Mutating a minibinder against ribosomal protein uL18

The surface this binder covers is the end of a helix, the loop after it and some neighbouring strands on the large ribosomal subunit protein uL18 from Mycoplasma. The binder is a helical miniprotein of 93 residues.

Target sequence: MTSKRELLKRRHKRILKSVKRGNEHIRLRITKTNSHVYAQALDDAQQKTIASSSSLSLKLANGNKENCILLAKDLSKRLKALNIDRLVLDRGGHKYHGRIAVIADILREEGIKI

Starting binder: PYHMPSEEIKALIDEIIREMRKFPSEVMRIYIRALRNMKRKGLSSERAEVLAEMMREMIERMRSRGELDEDEYQGLQRILSLLRRLVRLLEAQ

Predicted structure:
């Protein structure tokens, strides 16, 4: 069992990390399936979706590059309505290229800091 | 186009925020901040319409997952109806 002294050390370390980080961030998470692409703006603290768009929700046939442009423009419109101008990219282990890069680039063009 | 809000529109935004405060969550706080910004800097009917659609989508997702009792559902539906009234007032300017 963890000792009382060890628990106090863990709490102190956690408090120091909280102070050093200081900022809450909204995460951009991009998910690719065989058929579609999904982009979500997530509340970092509670992992709840604040805004999202996808090739599926826009009723597009697939998640190709051109359709990724469309969903990125849709997501930017939703983010702007919430006065959100900054996201932290959450690649989920994916490299920054291809369709993920397209979505990020369009969001940046629309004024979203990534 | 963006319009500076009339006193009627400001009062409606305040009512919407009062109703939203009955549902404390981080997501709702983000909506409240957006509405306060609109009250201060002006807003367009288009942006208000996007907020209304996003609220409708949130309500339907929560309802489909069984996350709302009847009182919560009715309260959120009232917020949606007020947002839709805001859109109509902005379009009439």
């Amino acid at each position: 069992m963890t000792s009382k002294r060890e628990l106090l050390k863990r709490r102190h370390k956690r408090i120091l990390k909280s102070v050093k980080r200081g900022n809450e961030h909204i995460r951009l998470r991009i998910t690719k399936t065989n058929s579609h692409v999904y982009a979500q703006a997530l509340d970092d603290a509670q992992q709840k979706t604040i805004a999202s768009s996808s090739s599926l929700s826009l009723k597009l046939a697939n998640g190709n590059k051109e359709n990724c442009i469309l969903l990125a423009k849709d997501l930017s419109k939703r983010l702007k309505a919430l006065n959100i101008d900054r996201l932290v990219l959450d690649r989920g282990g994916h490299k920054y290229h291809g369709r993920i890069a397209v979505i990020a680039d369009i969001l940046r063009e629309e004024g979203i800091k990534i | 186009p963006y319009h500076m809000p009339s006193e009627e529109i400001k009062a409606l935004i305040d009512e919407i925020i009062r109703e939203m405060r009955k549902f404390p969550s981080e997501v709702m706080r983000i909506y409240i901040r957006a509405l306060r910004n609109m009250k201060r800097k002006g807003l367009s009917s288009e942006r208000a319409e996007v907020l209304a659609e996003m609220m409708r989508e949130m309500i339907e997702r929560m309802r489909s997952r069984g996350e709302l009792d009847e009182d919560e559902y009715q309260g959120l539906q009232r917020i949606l109806s007020l947002l839709r009234r805001l859109v109509r007032l902005l379009e009439a300017q």

The target's helix presents Lys77, Arg78, Lys80, Ala81 and Leu82, its loop Asn83, and its strands Asp43, Ile50 and Ala51. Every structure and binding outcome here is computed, and none is measured. Each step makes a mutation in the incumbent, the best design so far, and the mutation is carried forward only if the variant ranks higher.

Problem: Is A34E a predicted improvement or a regression in binding over the starting design?

Solution: A large regression. Ala34, on the binder's second helix, rests against target Leu82, and with glutamate no reliable bound arrangement emerges. A long, charged side chain probably fits poorly against that leucine.

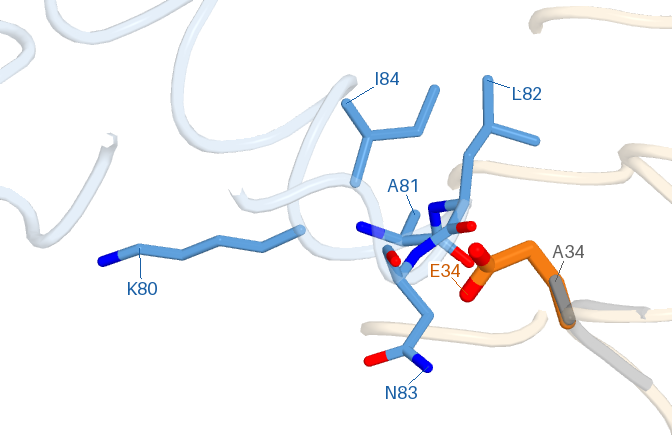
A34E overlaid on the earlier pose near target Leu82, with the old side chain gray, the new one orange and target residues blue. Each close-up shows one of several predicted models, with close polar atoms joined by dashes; the discussion ignores those that don't recur across predictions.

Problem: True or false: the Y31N variant is predicted to bind less tightly than the incumbent.

Solution: True, by a wide margin. Binder Tyr31, also on the second helix, lies against target Leu82, and asparagine leaves the docking uncertain. A small polar amide likely cannot replace the ring's broad surface.

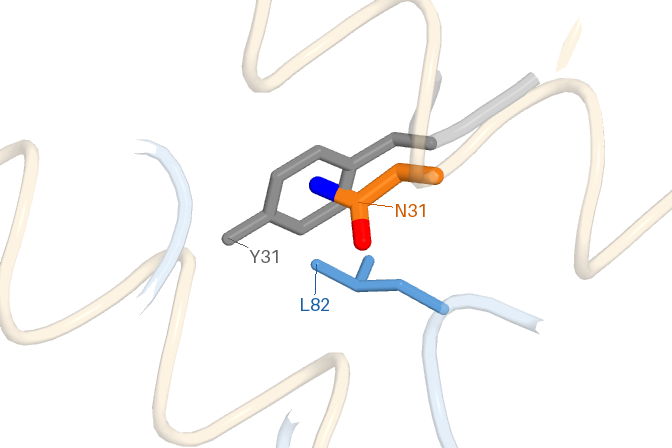
Y31N overlaid on the earlier pose beside target Leu82.

Problem: How would predicted binding shift if the binder took on R47E?

Solution: It would likely weaken sharply. Arg47, on the binder's third helix, only grazes target Lys80 and Ala81, yet reversing its charge leaves no convincing complex. Such light contacts do not explain so large a loss.

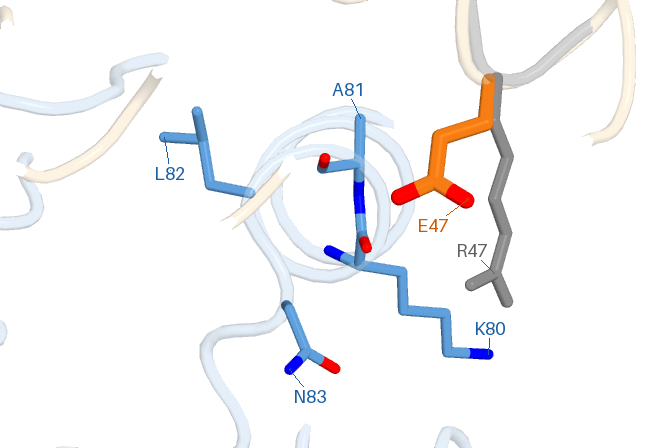
R47E overlaid on the earlier pose near target Lys80 and Ala81.

Problem: Is modelled binding enhanced by L51P?

Solution: No, greatly diminished. Binder Leu51 covers target Ala81 and Leu82, and the variant finds no dependable placement. Proline offers less hydrophobic surface and, lacking a backbone amide hydrogen, may distort the third helix.

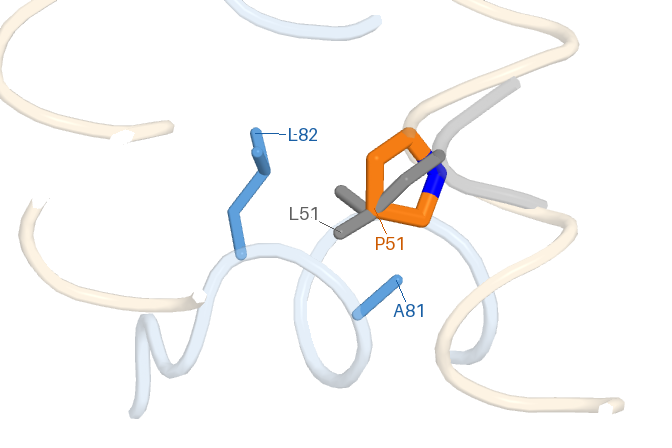
L51P overlaid on the earlier pose near target Ala81 and Leu82.

Problem: Does E26F undermine the incumbent's predicted binding?

Solution: No, it builds on it, and the variant becomes the incumbent. Glu26, on the binder's second helix, sits against the like charge of target Asp43. Phenylalanine meets target Asp43, Gln46 and Ile50, while the binder shifts and its Val50 leaves target Lys77. Relieved repulsion and added nonpolar contact plausibly both help.

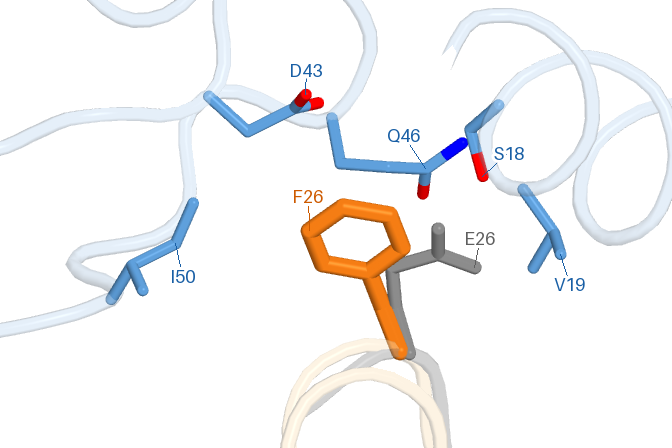
E26F near target Asp43, Gln46 and Ile50, with the old binder overlaid on the new pose.

Problem: For computed binding, is L51K an improvement or a regression?

Solution: A severe regression. With lysine replacing the binder leucine that covers target Ala81 and Leu82, no trustworthy complex forms. Lysine suits helices, so its failure alongside proline suggests that this position needs hydrophobic packing.

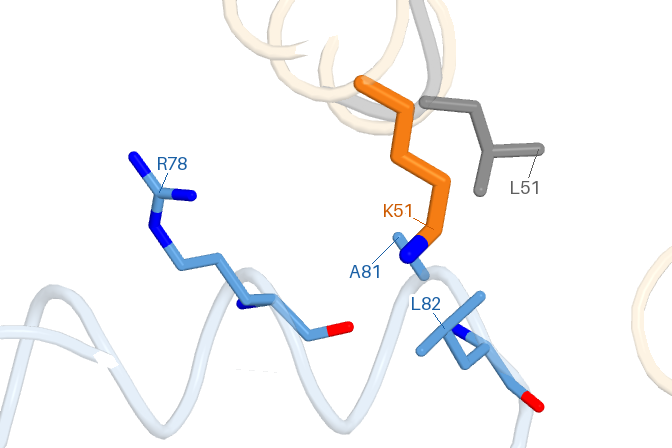
L51K overlaid on the earlier pose near target Arg78, Ala81 and Leu82.

Problem: True or false: R47Y is expected to loosen binding.

Solution: True, and greatly. Binder Arg47 now leans on target Lys80, whereas the tyrosine variant cannot be placed with confidence. A rigid ring seems a poor substitute for a flexible, positive side chain.

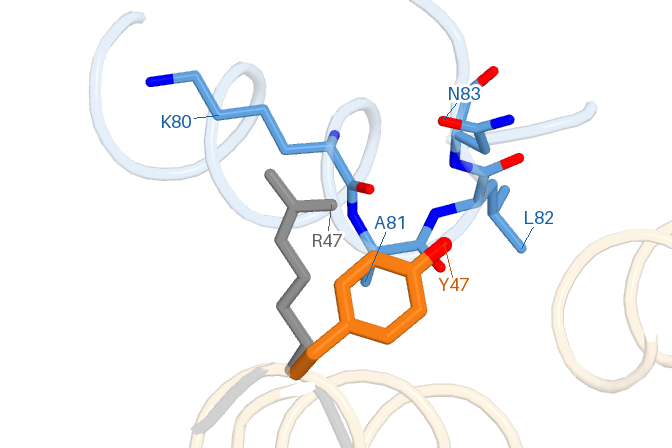
R47Y overlaid on the earlier pose near target Lys80 and Ala81.

Problem: How would modelled binding shift with R29W?

Solution: It would probably not shift, so the incumbent stays. Arg29, on the binder's second helix, has no lasting partner, while tryptophan reaches target Ile15 and Leu16. Binder Phe26 also gains target Val19, and binder Arg33 hydrogen-bonds to target Asn23. More contact need not mean a better design.

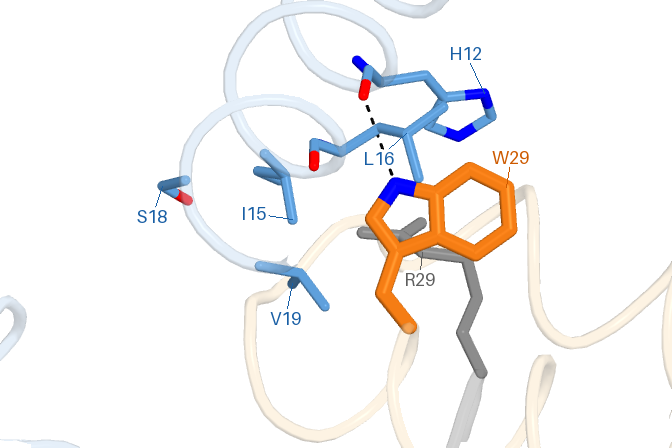
R29W near target Ile15, Leu16 and Val19.

Problem: Does E46M enhance predicted binding?

Solution: No, it diminishes it. Glu46, on the binder's third helix, brushes target Lys77, and methionine makes no consistent contact. A loose attraction between opposite charges may be what is lost.

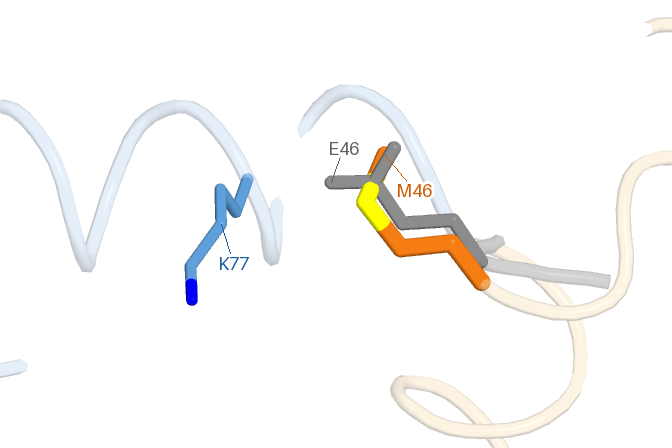
E46M near target Lys77.

Problem: Does V50E undermine the incumbent's modelled hold on the target?

Solution: Yes, badly. Valine here on the binder's third helix nestles against target Arg78 and Ala81, and glutamate leaves the complex unresolved. Despite the nearby positive charge, the spot appears to call for nonpolar packing.

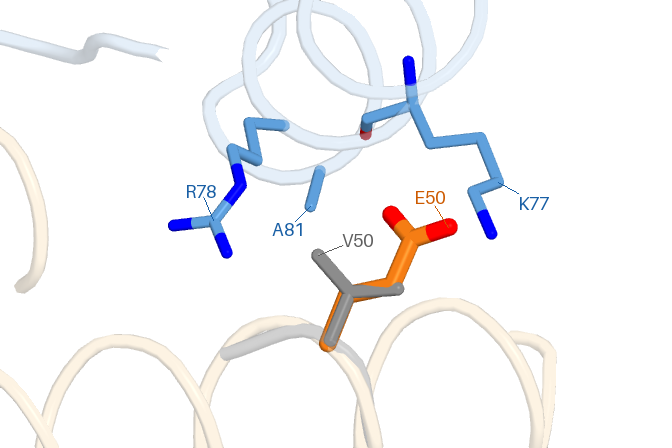
V50E overlaid on the earlier pose near target Lys77, Arg78 and Ala81.

Problem: Is A34V an improvement or a regression in expected binding?

Solution: A regression. Valine keeps alanine's contact with target Leu82 and adds Asn83. Binder Arg47 gains hydrogen bonds to target Asn83 and the Ala81 backbone, and binder Val50 regains target Lys77, but binder Phe26 loses target Gln46. Taken with A34E, this suggests little room for anything larger than alanine.

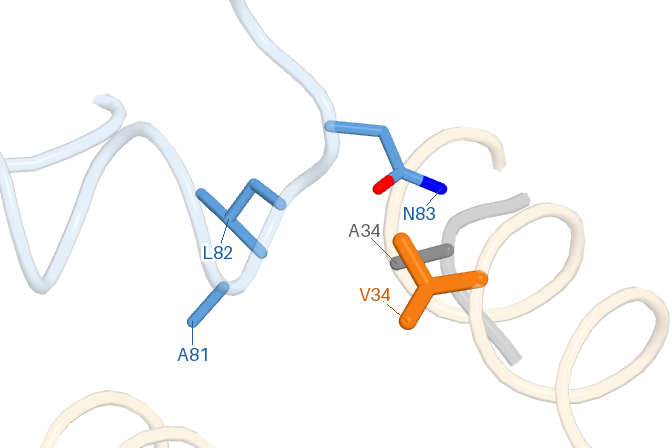
A34V near target Ala81, Leu82 and Asn83.

Problem: True or false: the R21E variant is computed to bind less tightly than the incumbent.

Solution: False; predicted binding is roughly equal, and the incumbent stays. Neither side chain holds onto the target from this spot on the binder's first helix, which may be why charge reversal is tolerated.

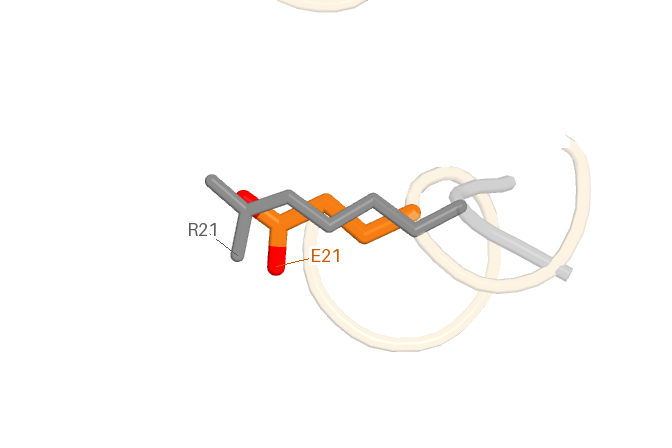
R21E, with no target residue close enough to draw.

Problem: How would predicted binding respond to R47V?

Solution: It would likely weaken. Valine touches target Ala81, where arginine lies along target Lys80. The loss is milder than with glutamate or tyrosine, but arginine's reach and charge may both matter.

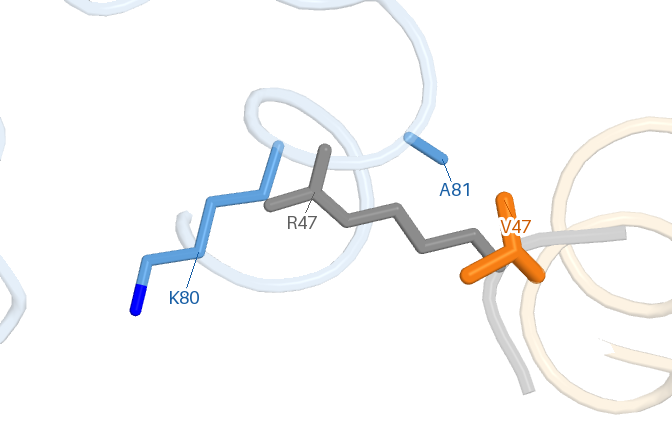
R47V near target Lys80 and Ala81.

Problem: Is computed binding enhanced by E46H?

Solution: No, it is much diminished. Histidine skims target Lys77 just as glutamate does, while binder Phe26 loses target Ile50. As with methionine, removing the negative charge may hurt, though the local contacts do not explain the size of the drop.

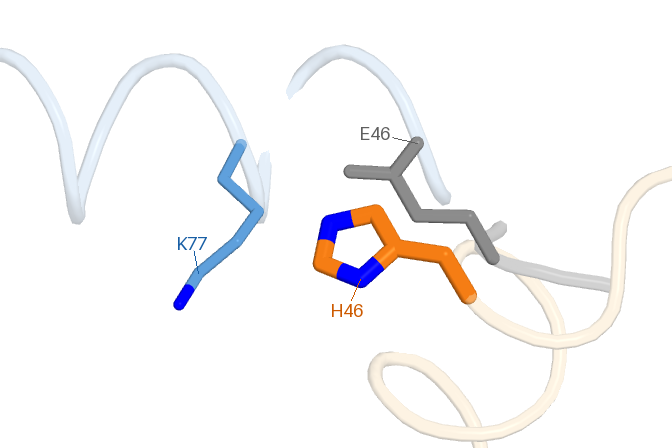
E46H near target Lys77.

Problem: Does R47D undermine what the incumbent is predicted to do well?

Solution: Yes, severely. Binder Arg47 rests on target Lys80, and with aspartate no credible docking remains. Both acids fare poorly here, but so do the neutral replacements, which points to a preference for arginine itself.

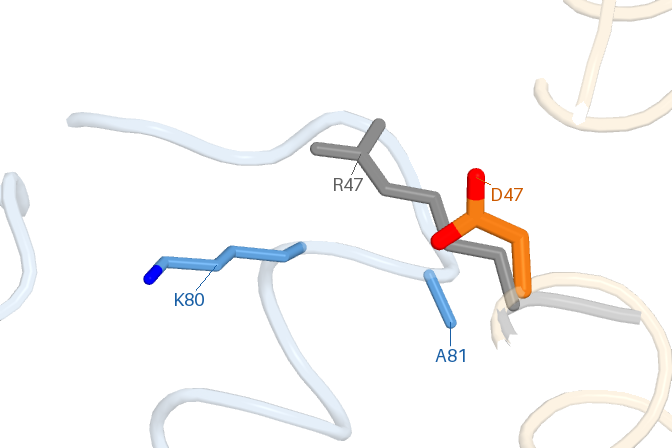
R47D overlaid on the earlier pose near target Lys80 and Ala81.

Problem: In modelled binding, is L90A an improvement or a regression?

Solution: An improvement, and it joins E26F in the incumbent. Neither leucine nor alanine steadily engages the target from this position on the binder's fourth helix, but binder Arg47 gains a hydrogen bond to the backbone of target Ala81. The effect is presumably indirect, perhaps through how the helices settle together.

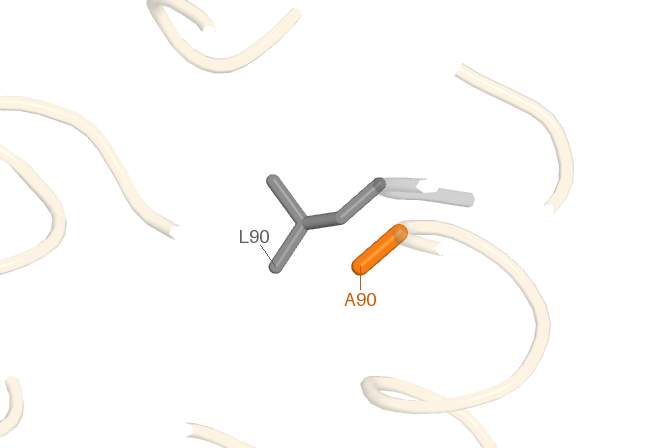
L90A, with no target residue close enough to draw.

Problem: True or false: R33Y is predicted to weaken binding.

Solution: True. Arg33, on the binder's second helix, lightly touches target Lys20, Asn23, Leu82, Asn83 and Ile84. Tyrosine finds no stable partner, although binder Phe26 gains target Val19. Arginine's flexible, hydrogen-bonding tip may suit this edge of the site better.

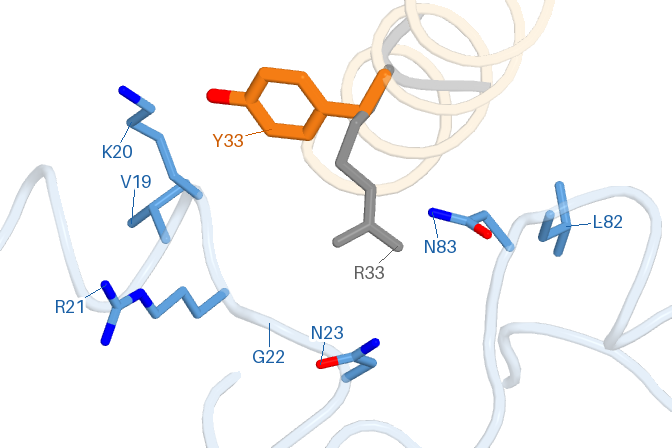
R33Y near target Lys20, Asn23, Leu82 and Asn83.

Problem: How would computed binding shift if the binder took on I30L?

Solution: It would probably strengthen, and the mutation is kept. Ile30, on the binder's second helix, touches target Ile50 and Leu82, while leucine keeps only Ile50. However, binder Phe26 trades target Gln46 for target Ile26, and binder Arg33 hydrogen-bonds to the backbones of target Leu82 and Asn83. Moving the side chain's branch point may let its neighbours seat better.

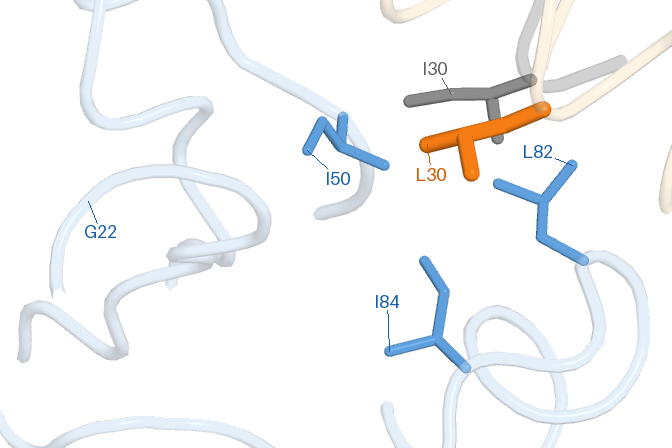
I30L near target Ile50, Leu82 and Ile84.

The best design overall carries E26F, I30L and L90A, and its predicted binding ranks far above that of the start.

Final binder: PYHMPSEEIKALIDEIIREMRKFPSFVMRLYIRALRNMKRKGLSSERAEVLAEMMREMIERMRSRGELDEDEYQGLQRILSLLRRLVRLAEAQ

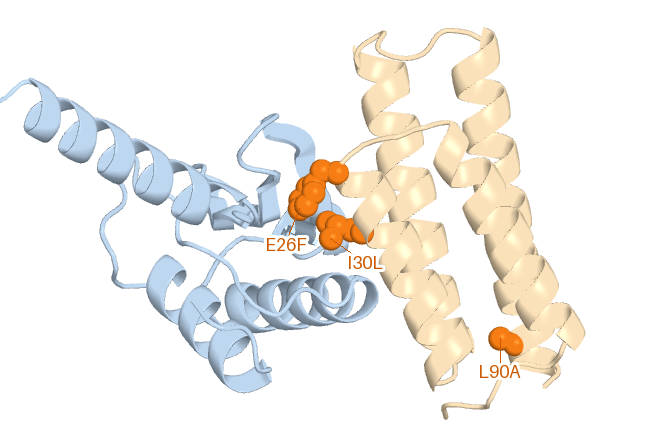
The final complex, with the target pale blue, the binder pale orange and the side chains changed by E26F, I30L and L90A as orange spheres.

So what does this target want? The predictions favor a largely nonpolar cover over target Ala81 and Leu82, made by binder Tyr31, Ala34, Val50, Leu51 and Met54, with a broad ring at 31 and a very small side chain at 34. Toward target Ile50 they prefer binder Leu30 and Phe26, the latter replacing an acid beside target Asp43.

Around that core they favor binder Arg33 and Arg47, which hydrogen-bond to the target's backbone where its helix ends, and binder Glu46 near target Lys77. Binder Glu57 forms a salt bridge with target Arg78, and binder Arg61 rests on target Thr49, though these, like Met54, are never varied. Away from the interface, alanine is preferred to leucine at binder position 90.

The predictions argue against charged or small polar residues in the nonpolar patch, proline at binder position 51, extra bulk at 34, and replacing binder Arg33, Glu46 or Arg47 merely because their contacts look light.